# Fitting a helical minibinder to a putative viral chaperone

A protein surface that mixes aromatic rings, charged side chains and exposed backbone poses an awkward chemical problem. A partner has to cover the nonpolar groups without taking water from polar ones and leaving them unpaired. The site here, on a putative chaperone from a viral metagenome, was such a surface, and the starting binder was a helical protein of 88 residues. Nothing was measured at the bench, and every structure and outcome described here was predicted by computation.

Target sequence: MPRKNLYSSSATTEKQIARLTNINNQEFIKVETPYNKEFVNELKKSITSTKRAYVATDRYWLVAYDQLKFILHLCNERFSDVLLFGFPEEITGRDNCFGVLYLLPTAPLNVIKSAYRTLAAMYHPDNQQTGDSEKMIVLNQAYSQCVKYVESKTTDWSF

Starting binder: NPPDEAAEDAEREERRHLRRAVRLLRRVFPGLSAAEIRAMSLRERLRYLVRAYRILKRRAAAGEPGAQALVEAAGGSVGRRKLEILAQ

Predicted complex (target, then binder):
Amino acid sequence: MPRKNLYSSSATTEKQIARLTNINNQEFIKVETPYNKEFVNELKKSITSTKRAYVATDRYWLVAYDQLKFILHLCNERFSDVLLFGFPEEITGRDNCFGVLYLLPTAPLNVIKSAYRTLAAMYHPDNQQTGDSEKMIVLNQAYSQCVKYVESKTTDWSF
Amino acid sequence: NPPDEAAEDAEREERRHLRRAVRLLRRVFPGLSAAEIRAMSLRERLRYLVRAYRILKRRAAAGEPGAQALVEAAGGSVGRRKLEILAQ
Repeated sequence: MPRKNLYSSSATTEKQIARLTNINNQEFIKVETPYNKEFVNELKKSITSTKRAYVATDRYWLVAYDQLKFILHLCNERFSDVLLFGFPEEITGRDNCFGVLYLLPTAPLNVIKSAYRTLAAMYHPDNQQTGDSEKMIVLNQAYSQCVKYVESKTTDWSF
Repeated sequence: NPPDEAAEDAEREERRHLRRAVRLLRRVFPGLSAAEIRAMSLRERLRYLVRAYRILKRRAAAGEPGAQALVEAAGGSVGRRKLEILAQ
């Protein structure tokens, strides 16, 4: 079985992977990155010190969950790959799953259910005009993700 | 060395936020000494900060001068302590 030879000339470009982990059900984000001074400077510049902490023993950052859009953007700018762990699928494909139902992420559950029923009738294979088995599979996945997202938002931070 | 610098920066930030928490708690609870507050566990200090936040919200709602700025400081201090507990 052939193997890539990883000596110095073939490894001049390293993959730099950022790992983001959802902590305590959308309370915090654990941010594990390779060392990058520019990333750290931007993080400290843009996130107030009450919403971030560096954990020196294990060499990672914790940030408040409301910083998700920013930290994801910064990670995508500075690293070649960004891996998401423990996030609901609606976070990693949020725009995609609500977009499949022609909805915004703010849609209430009853609207999500109504949009699903309408689109399911359209995409059902028995519909001779608009039936599409592949779209039906995608729709079912998106519906499940939207419902999980709405149900996961039961925690209210009155603080 | 970058890892050593990051650890030193984190310790400096923790001390800064501890000083802010001490000043805030003494302002709301004048019977507490700085030594007593520094001796608290992280969870005990969080409980006091939440109580301070609630007291300051009531004072701000009653129109007490300067209370609203202290509400914001207390909210930040509560958030910071939650992060520090998680980081243990």

Binder helix 1 ran from target Tyr35 and Arg59, past Tyr54, Lys44 and Arg52, to the loop carrying Ser49 and Thr50. Helix 4 met the same loop and extended over target Phe28, Leu62 and Ile23. A script chose the substitutions, always in the binder, and each candidate was built from and compared with the current lead, initially the starting design.

## 1. p.Glu13Gln/p.Val78Leu

The pair p.Glu13Gln/p.Val78Leu ranked worse than the starting design. Binder Glu13 had formed a salt bridge with target Arg52, and binder Val78 had rested against target Phe159. The candidate could not be placed reliably on the target. Loss of the charge was a plausible cause, but its effect could not be separated from that of the larger leucine.

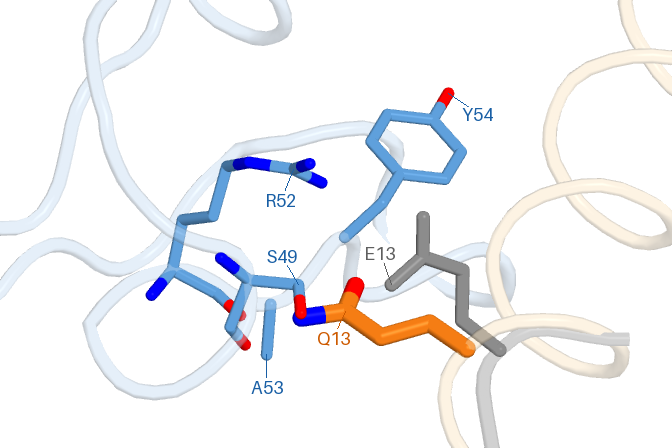
The p.Glu13Gln substitution, with the variant overlaid on the earlier pose, showing the old side chain in gray, the new one in orange and target Ser49, Arg52, Ala53 and Tyr54 in blue. Dashes in these pictures mark polar contacts in a single prediction; the text counts only contacts that most of the models share.

## 2. p.His17Asn

With p.His17Asn, the binder scored below the current lead. Binder His17 had hydrogen-bonded to target Ser49 and lain against both Ser49 and Thr50, whereas the candidate had no dependable binding geometry. Asparagine can also make hydrogen bonds, so the reach or flat surface of the imidazole ring may have mattered.

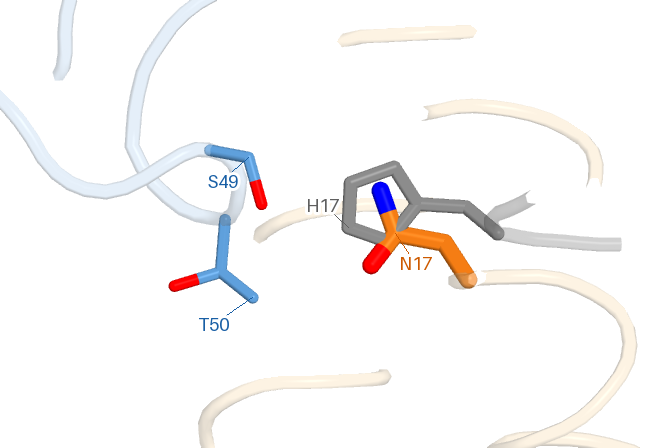
The p.His17Asn substitution beside target Ser49 and Thr50.

## 3. p.Ala35Arg

The substitution p.Ala35Arg left the ranking about where it was and was not kept. Binder position 35 lay in helix 2, and neither alanine nor arginine there touched the target consistently. That probably explained why so large a change in size and charge was tolerated.

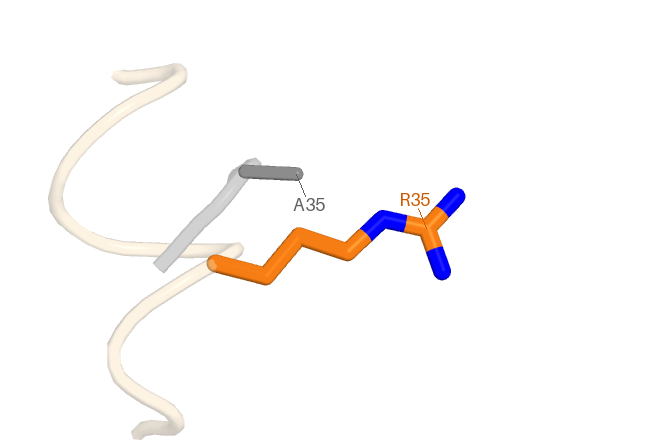
The p.Ala35Arg substitution, with no target residue near enough to draw.

## 4. p.His17Tyr

The p.His17Tyr candidate was less likely to bind, by the model. The fit of binder His17 against target Ser49 and Thr50 gave way to an uncertain placement. Keeping an aromatic ring was apparently not enough, perhaps because tyrosine is longer and carries its hydrogen-bonding group farther out.

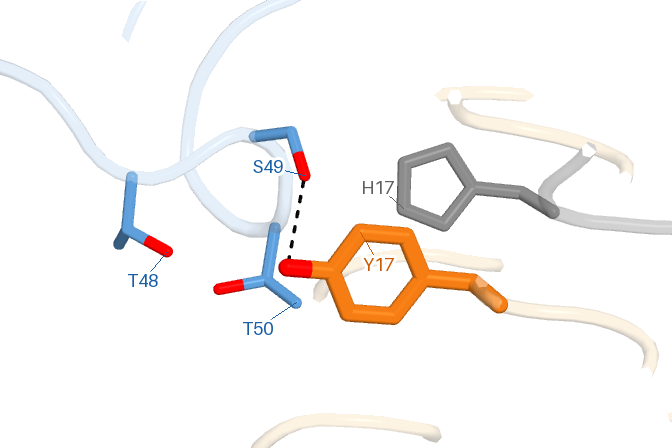
The p.His17Tyr substitution with target Thr48, Ser49 and Thr50.

## 5. p.Glu13Gln

On its own, p.Glu13Gln ranked worse. Glutamine has nearly the shape of glutamate but cannot form the salt bridge to target Arg52, and the predicted complex became unreliable. This pointed to the negative charge as the useful feature, and showed that the glutamine could lower the ranking without any change at binder Val78.

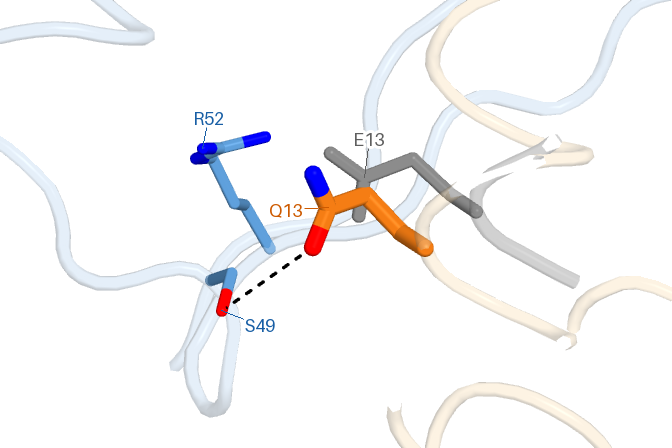
The p.Glu13Gln substitution near target Ser49 and Arg52.

## 6. p.Arg80Gln

The candidate carrying p.Arg80Gln scored below the current lead. From helix 4, binder Arg80 had hydrogen-bonded to the backbone of target Ser49 and Arg52 while leaning on Thr50. With glutamine, no convincing arrangement emerged. A guanidinium group can donate to several backbone carbonyls at once, which a shorter, neutral amide probably could not reproduce.

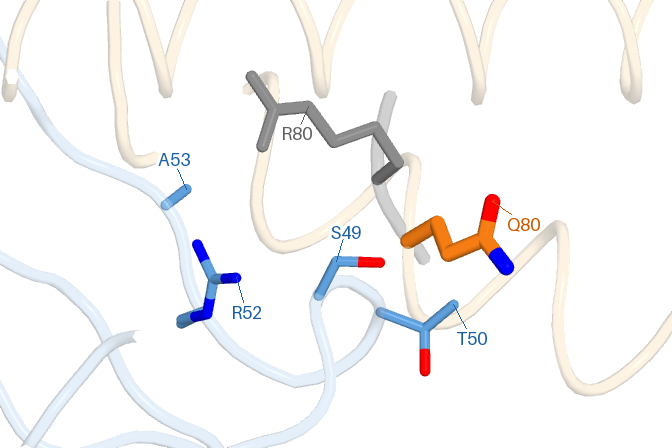
The p.Arg80Gln substitution among target Ser49, Thr50, Arg52 and Ala53.

## 7. p.Asp9Thr/p.His17Ser

Together, p.Asp9Thr/p.His17Ser ranked worse. Threonine removed the charge that paired binder Asp9 with target Lys44, and serine removed the ring that lay against target Ser49 and Thr50. The binder's position was then too doubtful to assign new contacts, and either loss, or both, could have been responsible.

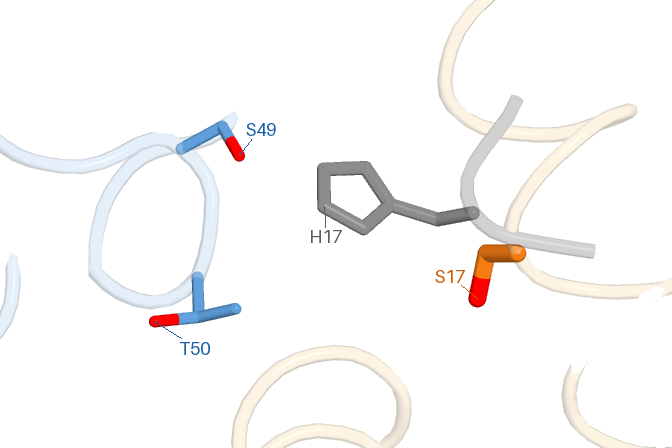
The p.His17Ser substitution next to target Ser49 and Thr50.

## 8. p.Lys82Glu

The charge reversal p.Lys82Glu made binding less likely, by the model. Binder Lys82 had lain against target Phe28, and the candidate lacked a well-defined pose. Glutamate offers less hydrocarbon to an aromatic ring, and it may also have been repelled by the neighbouring target Glu27.

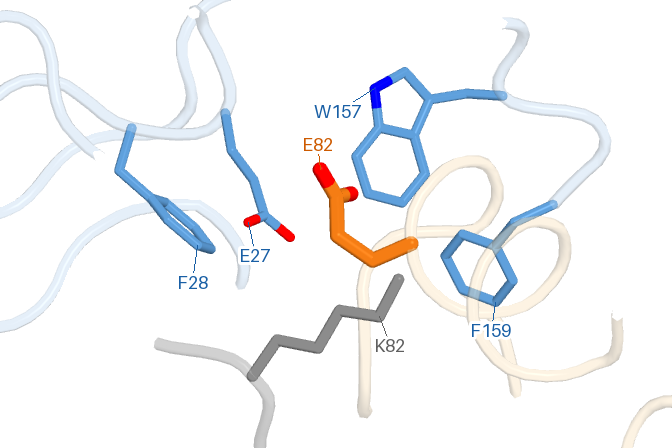
The p.Lys82Glu variant overlaid on the earlier pose, with target Glu27, Phe28, Trp157 and Phe159.

## 9. p.Pro3Asp

The p.Pro3Asp candidate ranked about level with the current lead and was not carried forward. Binder Pro3, near the start of helix 1, had touched target Arg59, and aspartate turned that contact into a salt bridge. The new ion pair may have repaid little more than the cost of drawing both charges partly out of water.

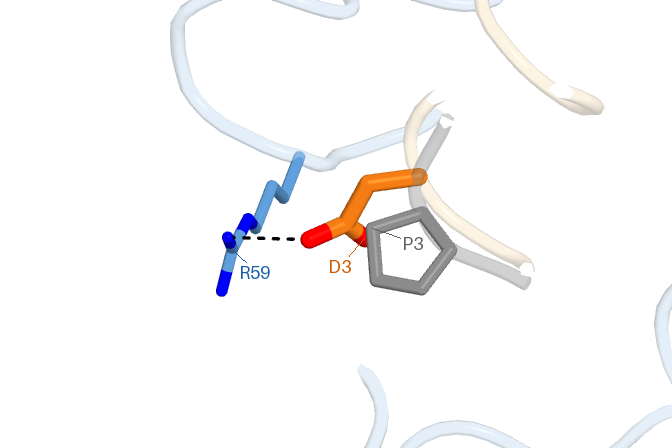
The p.Pro3Asp substitution beside target Arg59.

## 10. p.His17Met/p.Arg80Lys

The combination p.His17Met/p.Arg80Lys scored below the current lead. Both original residues had hydrogen-bonded to the target around Ser49 and contacted Thr50, and no trustworthy pose remained after their replacement. Methionine kept bulk and lysine kept charge, so the missing ingredient may have been hydrogen-bond geometry, although the two effects were not separated.

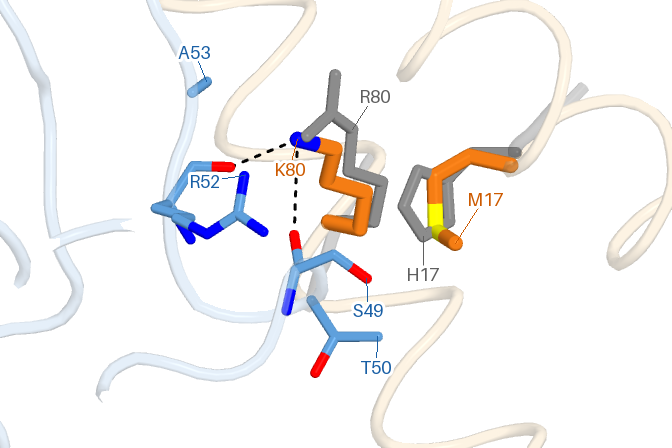
The p.His17Met/p.Arg80Lys substitutions with target Ser49, Thr50, Arg52 and Ala53.

## 11. p.Pro3Tyr

With p.Pro3Tyr, the candidate ranked better and became the current lead. Binder Tyr3 lay against target Arg59, as proline had, so the contact partner alone did not explain the gain. An aromatic face can offer arginine a broader surface and a cation–π interaction, which might have been why tyrosine helped where aspartate had not.

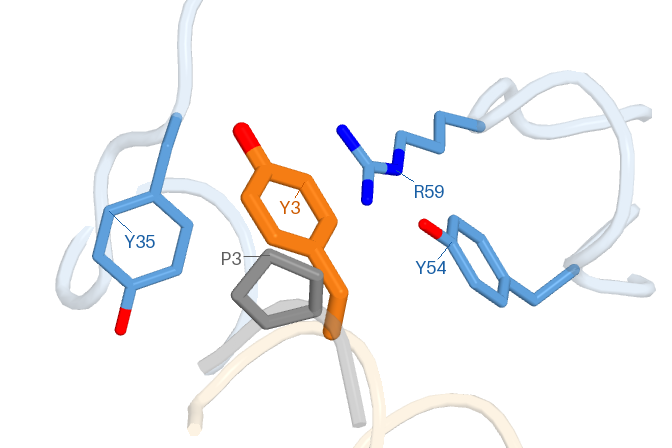
The p.Pro3Tyr substitution with target Tyr35, Tyr54 and Arg59.

## 12. p.Lys82Tyr/p.Leu86Ile

The double substitution p.Lys82Tyr/p.Leu86Ile ranked worse. In the current lead, binder Lys82 formed a salt bridge with target Glu27, and both it and binder Leu86 contacted target Phe28. The model could not settle the candidate on the target. The lost charge or the β-branched shape of isoleucine could have contributed, but neither was tested alone.

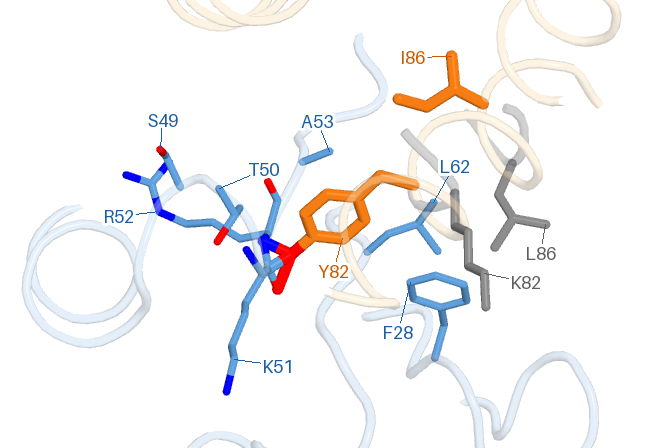
The p.Lys82Tyr/p.Leu86Ile substitutions with target Phe28, Leu62 and the stretch from Ser49 to Ala53.

## 13. p.Gly79Lys

The p.Gly79Lys candidate was less likely to bind, by the model. Binder Gly79 had only grazed target Thr50, and lysine put a positive charge close to target Lys51. Binder Leu86 picked up a contact with target Ile23, but repulsion between the lysines probably outweighed it.

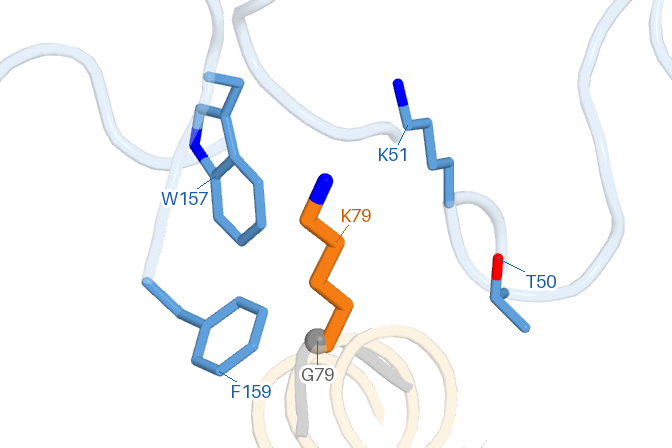
The p.Gly79Lys substitution near target Thr50, Lys51, Trp157 and Phe159.

## 14. p.Ala6Leu

The candidate carrying p.Ala6Leu scored far above the current lead and replaced it. Binder Ala6 had reached only target Tyr54, whereas leucine lay against Tyr35, Val40 and Tyr54 together. Binder Tyr3 also gained a contact with target Tyr35. The likely explanation was that leucine, which sits comfortably in a helix, covered a hydrophobic patch that a methyl group had left largely open.

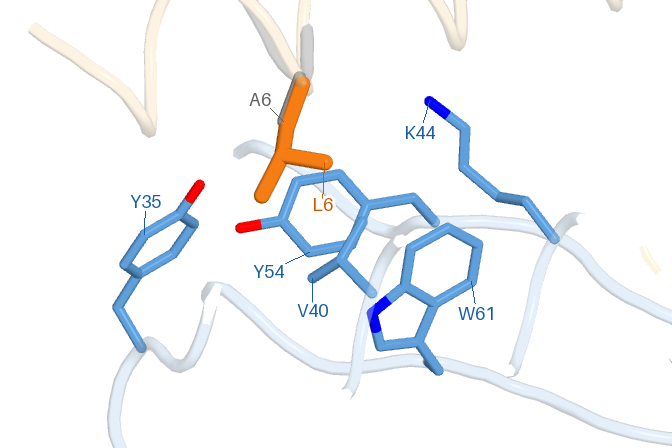
The p.Ala6Leu substitution among target Tyr35, Val40, Lys44, Tyr54 and Trp61.

## 15. p.Leu83Trp

Introducing p.Leu83Trp made the binder rank worse. Binder Leu83 had nestled among target Phe28, Lys51, Arg52 and Leu62, but tryptophan found no lasting contact and the pose shifted. Binder Glu5 gained a hydrogen bond and packing with target Tyr35, and binder Ala10 met target Tyr54. Meanwhile, binder Tyr3 lost target Tyr35, and binder His17 lost target Ser49. The indole was probably too large for the space, with consequences that reached from helix 4 to helix 1.

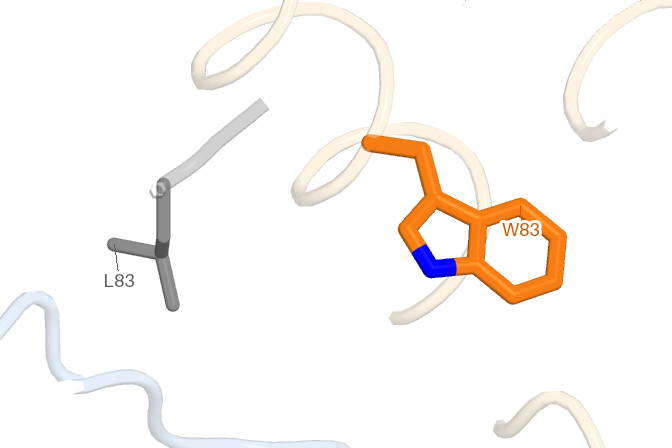
The p.Leu83Trp substitution, with the old binder overlaid on the new pose and no target residue near enough to draw.

## 16. p.Leu86Val

With p.Leu86Val, the candidate scored far below the current lead. Binder Leu86 had rested on target Phe28, while valine met target Phe70 in a different binding arrangement. Valine is shorter and less favourable in a helix, so it may have failed to hold this end of helix 4 against Phe28. The local contacts did not fully explain so large an effect.

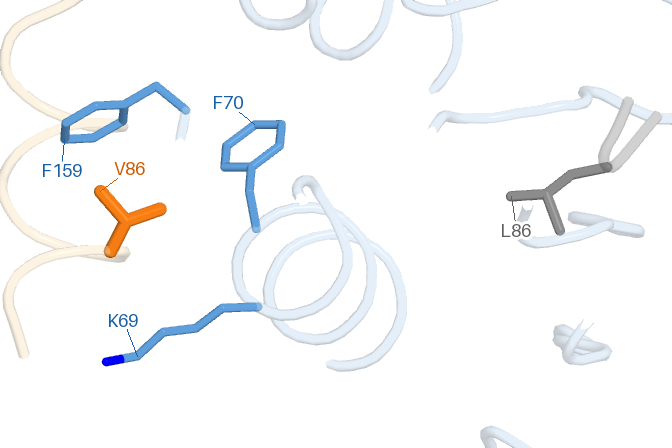
The p.Leu86Val substitution, with the old binder overlaid on the new pose and target Lys69, Phe70 and Phe159 drawn.

## 17. p.Pro2His/p.Arg81Ala

The pair p.Pro2His/p.Arg81Ala ranked better and was kept. Binder His2 lay against target Tyr35, as proline had, and binder position 81 had no persistent target contact before or after. The contacts therefore did not explain the gain. Histidine may have suited the tyrosine ring, or alanine may have relieved crowded positive charge in helix 4, but neither could be credited alone.

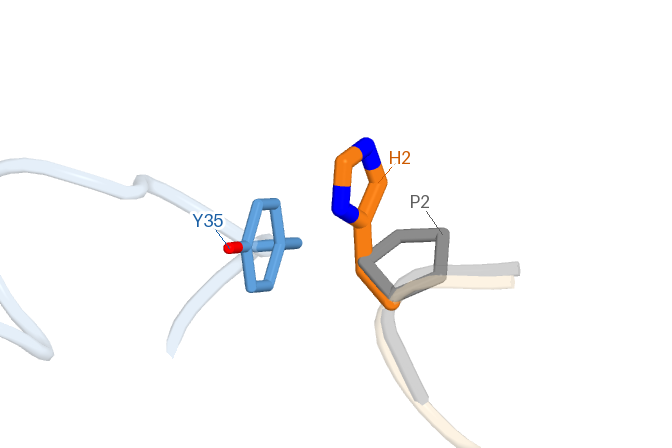
The p.Pro2His substitution beside target Tyr35.

## What this target wants from a binder

The best design overall was candidate 17, carrying p.Pro2His/p.Pro3Tyr/p.Ala6Leu/p.Arg81Ala. It ranked far better than the start, and its interface was predicted with confidence.

Final binder: NHYDELAEDAEREERRHLRRAVRLLRRVFPGLSAAEIRAMSLRERLRYLVRAYRILKRRAAAGEPGAQALVEAAGGSVGRAKLEILAQ

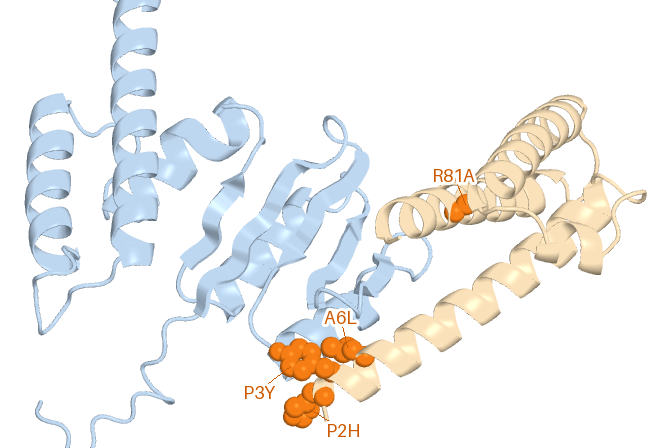
The whole final complex, with the target in pale blue, the binder in pale orange and side chains that differ from the start as orange spheres.

At the start of helix 1, the predictions favoured fuller nonpolar coverage of the target. The clearest gain came from leucine at binder position 6, against target Tyr35, Val40 and Tyr54. Tyrosine at position 3, against target Arg59 and Tyr35, also helped, whereas a salt bridge from that position brought no advantage. Histidine at position 2 and alanine at position 81 were supported only as a pair.

In the polar middle of the site, the predictions favoured an acid at binder position 13 for target Arg52, histidine at 17 for target Ser49 and Thr50, and arginine at 80 for the nearby target backbone. Binder Asp9 kept its salt bridge to target Lys44, although its contribution was never isolated.

Around target Phe28, the model preferred lysine at binder position 82, which also paired with target Glu27, and leucines at 83 and 86, which between them reached target Leu62 and Ile23. It disfavoured tryptophan at 83, valine at 86, an acid at 82 and a lysine at 79 beside target Lys51. Overall, the predictions favoured adding hydrophobic surface where there was room for it, while preserving the polar contacts and leucines that already fitted.